The binder covers a largely nonpolar helix face on its target, along with a neighboring strand and a polar loop. That target is the Activator of Hsp90 ATPase homologue 1/2-like C-terminal domain-containing protein from Pseudonocardiaceae, and the binder is a helical minibinder of 81 residues.

Target sequence: MTTTSEPLVVEFHVAAPPAHAFEVWTTRIATWWPQSHTISGDPASITMAPAVGGRVVETTHDATTYDWGEVATWAPPTRLGLRLRLFIDRDETSEVDIGFAADDAGTRIRLEQAGLDRLGPAGTPRRARVGAAWVSITTHFVVACEAGWAAQT

Starting binder sequence: HHHFDSEEEYREHREIFEDFLRDFFFDFYGEEYSEEALAALSEGEKDEVEKYFRFWVRILTDDERNQRKFIALMEEMLGLN

From binder helix 1, D23, F26 and D27 meet the target loop around Q35, S36 and H37. From helix 3, Y52, F55, W56, I59 and L60 lie along the target helix between V135 and V143. All structures and outcomes here come from a computed model, so they are plausible predictions that no measurement has confirmed. Each design is compared with its parent, the best design up to that point.

Q: What does D23T do in binder helix 1?

A: It is predicted to be very harmful. D23 rests against target S36 and hydrogen bonds to H37 and S136, whereas the mutant cannot be placed reliably on the target. Threonine probably lacks the reach and charge that suit aspartate to this polar patch.

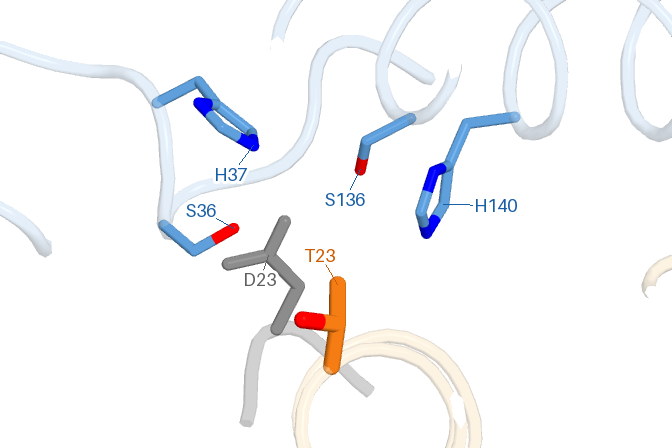
D23T is shown with the old side chain in gray, the new one in orange, and target S36, H37, S136 and H140 in blue. Each close-up shows one of several predicted models, with close polar atoms joined by dashes; some don't hold up in repeat predictions, and the text doesn't count them.

Q: How does F28H, in the same helix, fare?

A: Predicted binding is improved, and this design becomes the parent. F28 lies against target H140, which the new histidine only grazes. Binder D27 gains packing against target S36 but loses its hydrogen bond and packing with H140, and binder D23 loses its bond to target S136. These changes do not readily explain the gain.

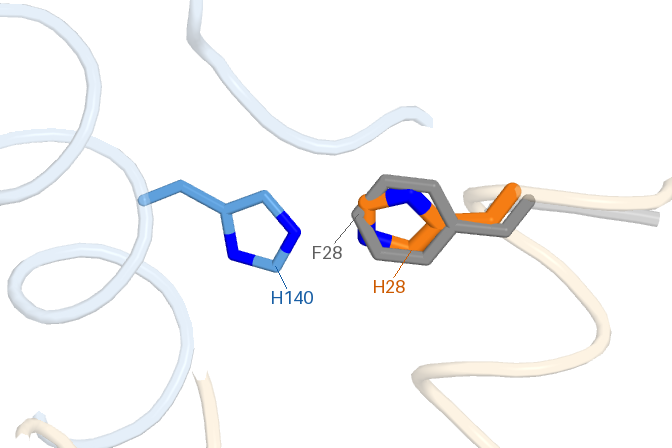
F28H is shown beside target H140.

Q: What about W56V in helix 3?

A: The calculation strongly disfavors it. W56 covers target V135 and T139, and with valine no dependable binding arrangement emerges. The much smaller side chain likely leaves that surface bare.

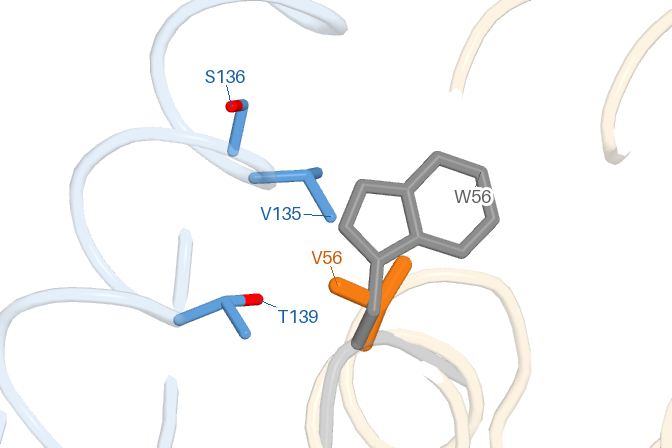
W56V is laid onto the parent's pose, near target V135, S136 and T139.

Q: What follows from D62K, in a binder loop?

A: It is expected to help, and it is carried forward. D62 has no lasting contact with the target, while K62 hydrogen bonds to the backbone of target E11. Lysine's length and its ability to donate a hydrogen bond plausibly extend the interface along this strand.

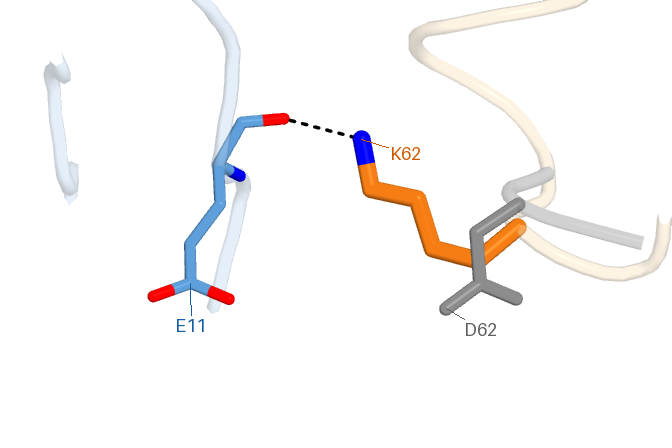
D62K appears with target E11.

Q: How does W56L compare with the parent?

A: This design is expected to be a much weaker binder. The tryptophan's contacts with target V135 and T139 give way to an uncertain placement of the binder. Leucine is nonpolar too, which suggests that size or shape also matters here.

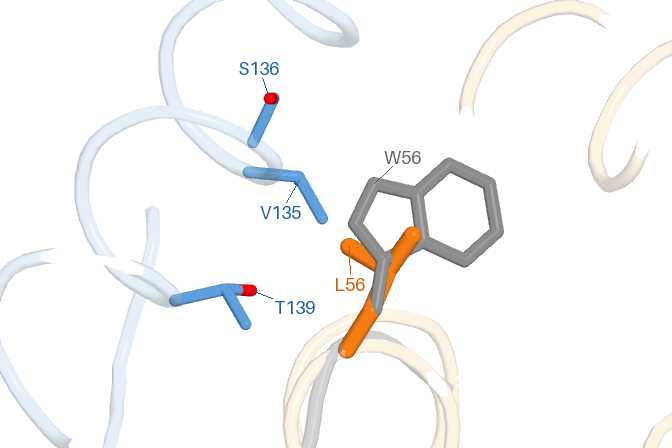
W56L is drawn with target V135, S136 and T139.

Q: What is the effect of D27T in helix 1?

A: Predicted binding is sharply reduced. D27 hydrogen bonds to both the backbone and the side chain of target S36, but the mutant has no well-defined bound position. A threonine hydroxyl probably cannot grip the loop as a carboxylate does.

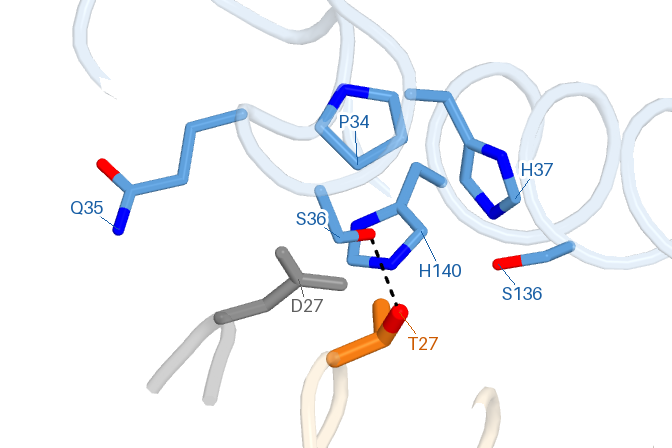
D27T is shown among target P34, Q35, S36, H37, S136 and H140.

Q: What happens with D23V?

A: It is expected to hurt badly. In this parent D23 hydrogen bonds to target H37, a bond that valine's side chain cannot make, and the modelled complex becomes unreliable. As with threonine, a neutral branched residue seems a poor substitute.

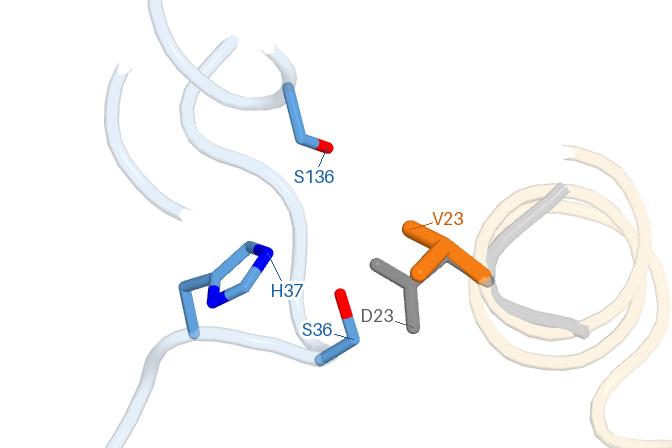
D23V appears beside target S36, H37 and S136.

Q: How does Y52G, in helix 3, turn out?

A: It is predicted to be severely harmful. Y52 leans on target H140 and V143, and without it the binder finds no convincing fit. Glycine removes the whole ring and may also loosen the binder helix.

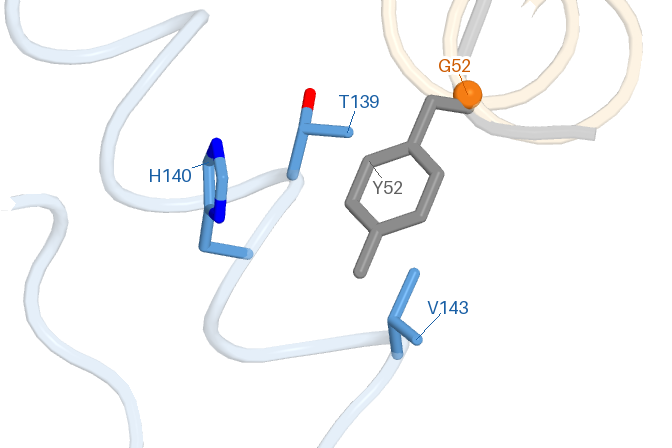
Y52G is overlaid on the parent's pose, with target T139, H140 and V143.

Q: What does D27E change?

A: Predicted binding is greatly reduced. Aspartate's hydrogen bonds to target S36 are lost, and glutamate instead touches P34 and H140 and bonds to the Q35 backbone. Binder F26 also loses its backbone hydrogen bond to target Q35. Since the charge is the same, the extra length probably upsets the fit to the loop.

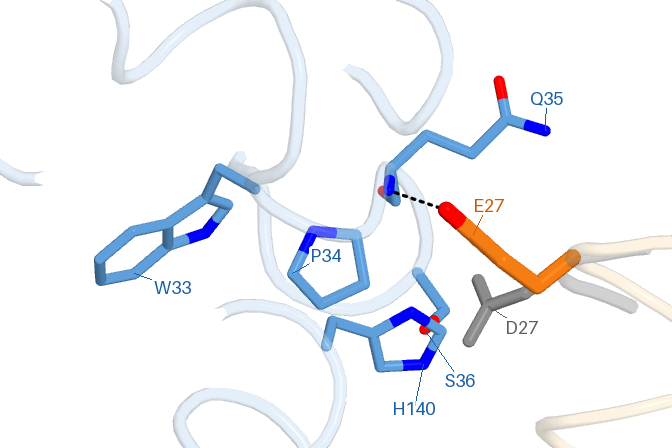
D27E is drawn among target W33, P34, Q35, S36 and H140.

Q: What comes of I59L in helix 3?

A: It is heavily disfavored by the calculation. I59 nestles between F12 on the target strand and V135, T138 and T139 on the target helix. The leucine design cannot be positioned with confidence, although the two side chains are the same size, so the branching pattern appears to matter.

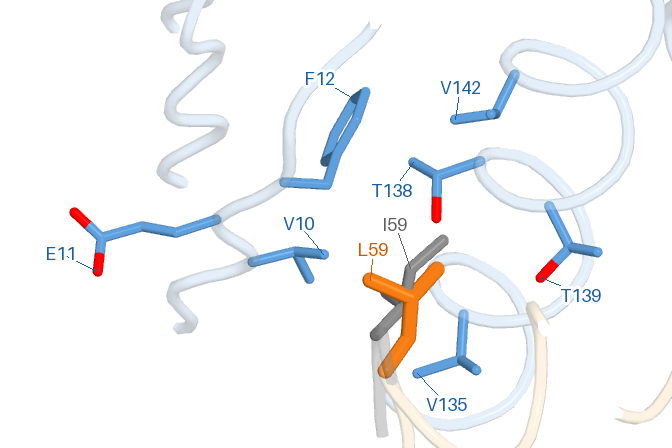
I59L is shown with target V10, E11, F12, V135, T138, T139 and V142.

Q: And Y52I?

A: A far weaker binder is expected. Tyrosine's packing against target H140 and V143 is replaced by no trustworthy arrangement. Isoleucine offers nonpolar bulk, but likely lacks the reach and flat face of the ring.

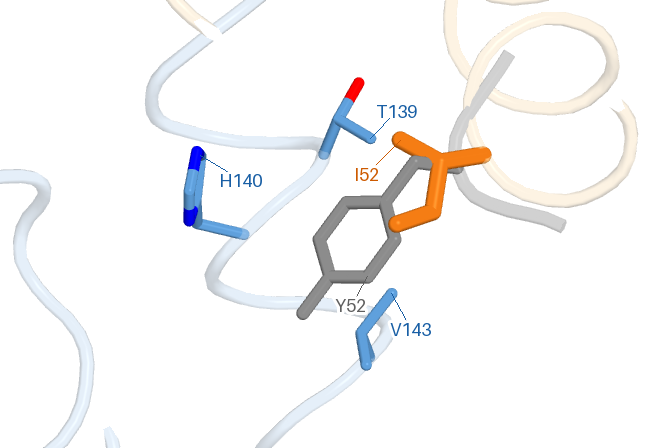
Y52I appears near target T139, H140 and V143.

Q: How does W56F fare?

A: The calculation favors it, and it joins the parent. F56 keeps the contacts with target V135 and T139 and also meets S36, which tryptophan does not steadily touch in the preceding parent. Set beside valine and leucine, this suggests that the site prefers an aromatic ring, with the smaller ring fitting more comfortably.

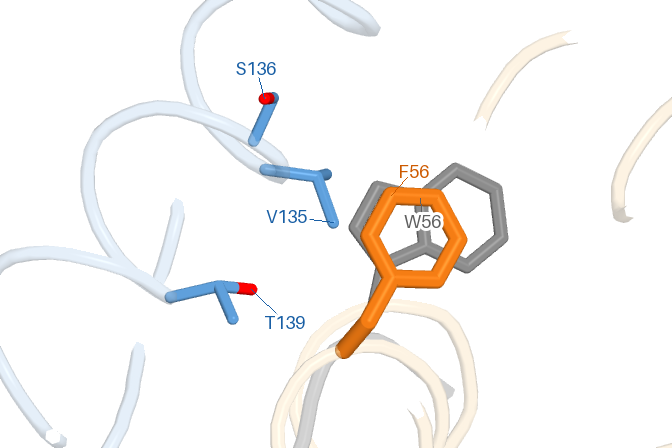
W56F is shown against target V135, S136 and T139.

Q: What is the result of I59E?

A: It is expected to hurt a great deal. Isoleucine sits among target F12, V135, T138 and T139, while the glutamate design has no reliable bound position. Burying a charge in this mostly nonpolar hollow is probably costly.

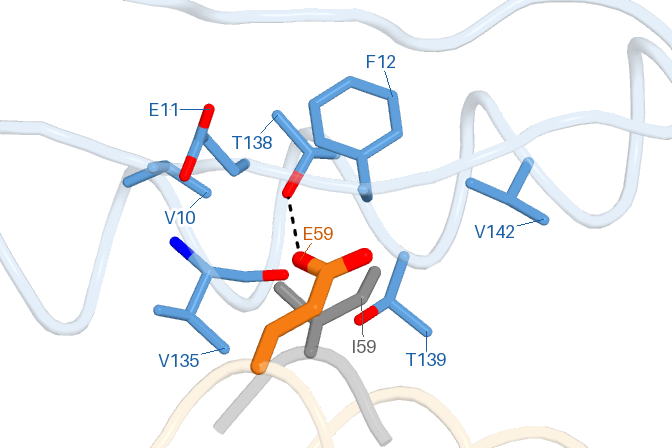
I59E is drawn with target V10, E11, F12, V135, T138, T139 and V142.

Q: What about I59V?

A: Predicted binding is much reduced. Valine still touches target V135 but loses isoleucine's contacts with F12, T138 and T139. Though only one carbon smaller, it apparently underfills the hollow.

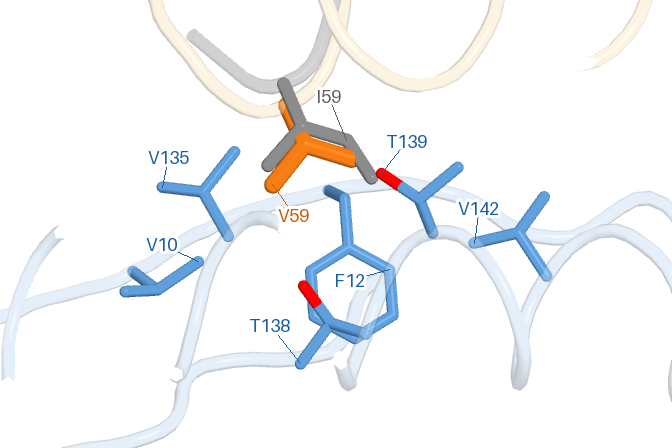
I59V appears among target V10, F12, V135, T138, T139 and V142.

Q: What does Y52V do?

A: It is predicted to be very harmful. Y52 spans target T139, H140 and V143 in this parent, whereas valine merely brushes T139. In helix 1, binder F26 and D27 also lose packing against target G41 and S36, respectively, so removing the ring may shift the whole binder.

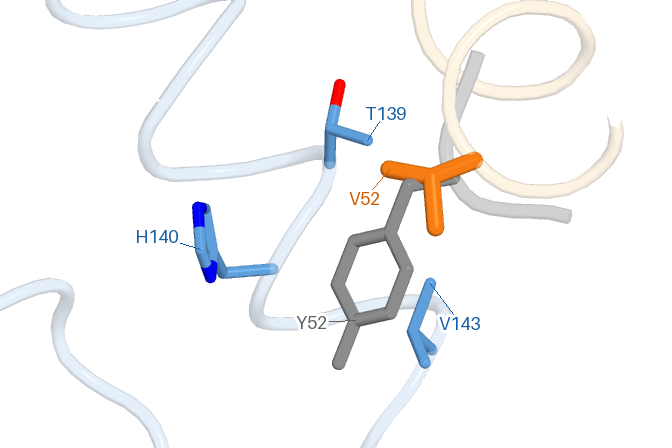
Y52V is shown beside target T139, H140 and V143.

Q: How does F55A, in helix 3, compare?

A: It is predicted to be helpful and is kept in the parent. F55 rests on target V142 and V143, while alanine only skims these and T139. Binder K51 now reaches target V143, and binder F26 loses contact with target G41. Removing the ring may let helix 3 settle differently, though the contacts alone do not establish why that helps.

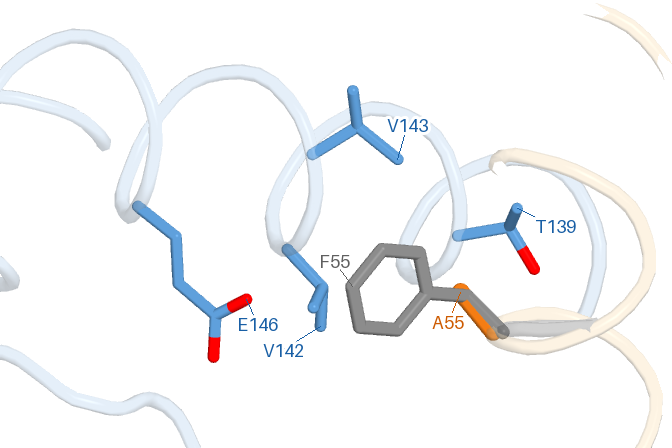
F55A is drawn with target T139, V142, V143 and E146.

Q: What follows from K51T, a turn away on that helix?

A: Predicted binding is essentially unchanged, and the parent retains K51. Both lysine and threonine lie against target V143, which suggests that this contact needs neither a long side chain nor a charge.

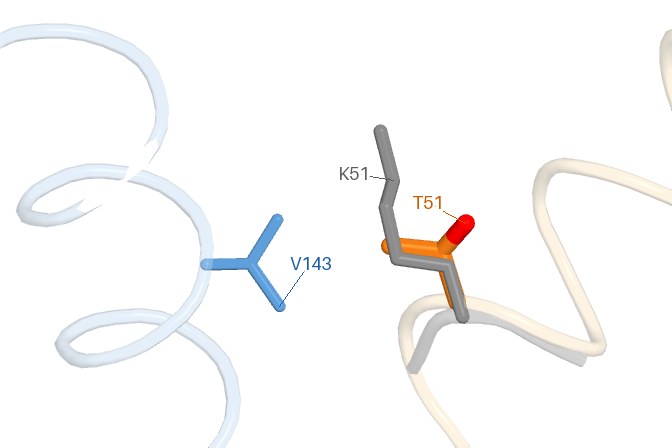
K51T appears next to target V143.

Q: What happens with F56V?

A: The design is expected to be a much weaker binder. F56 covers target V135, S136 and T139, but valine reaches only T139. This again points to a need for a broad aromatic surface.

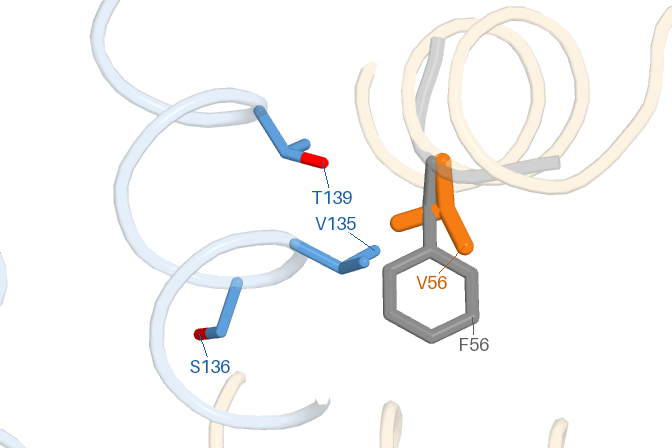
F56V is shown with target V135, S136 and T139.

Q: How does I59N turn out?

A: The calculation strongly disfavors it. Asparagine keeps contact with target F12 and hydrogen bonds to T138, but gives up isoleucine's packing against V135, T138 and T139. The new bond seemingly cannot repay the lost nonpolar contact.

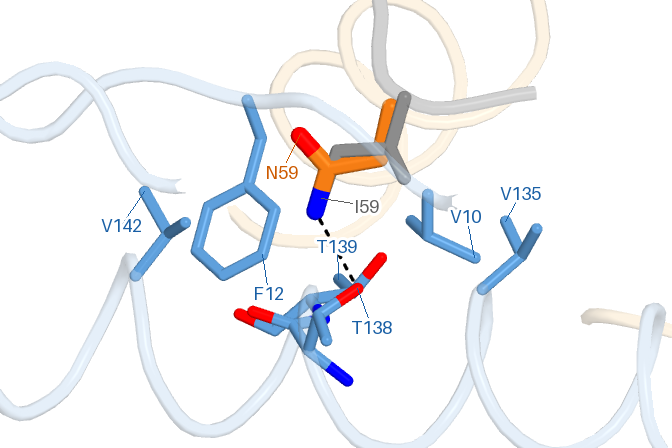
I59N is drawn among target V10, F12, V135, T138, T139 and V142.

The best design overall carries F28H+F55A+W56F+D62K. It is predicted to be a far better binder than the start, and its interface is modelled with confidence.

Final binder sequence: HHHFDSEEEYREHREIFEDFLRDFFFDHYGEEYSEEALAALSEGEKDEVEKYFRAFVRILTKDERNQRKFIALMEEMLGLN

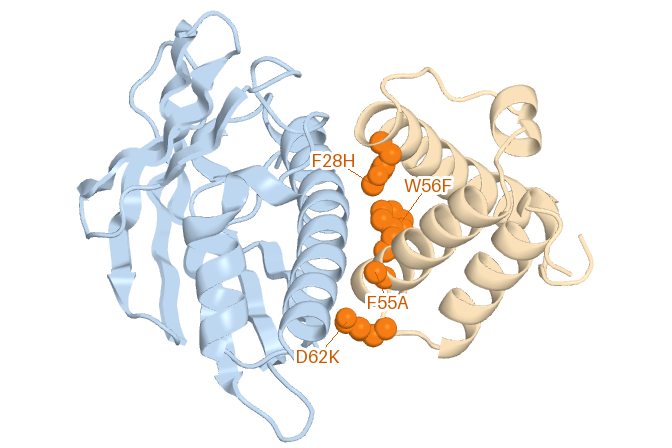
The whole final complex is shown with the target in pale blue, the binder in pale orange, and the side chains that differ from the start as orange spheres.

At the target's polar loop, the predictions favor short carboxylates: binder D23 bonded to target H37, and binder D27 bonded to target Q35 and S36. Along the target helix, they favor aromatic rings at binder positions 52 and 56, with tyrosine at the first and phenylalanine ahead of tryptophan at the second, and isoleucine at 59 to fill the hollow beside target F12. Binder F26 and L60 also touch the target, but their preferences are untested.

Around that core, the calculation prefers histidine at binder position 28, alanine at 55, and a lysine at 62 that reaches the target strand's backbone, while 51 accepts lysine or threonine. It argues against lengthening D27, putting neutral branched residues in place of either aspartate, removing the ring at 52 or 56, and making 59 smaller, polar or differently branched.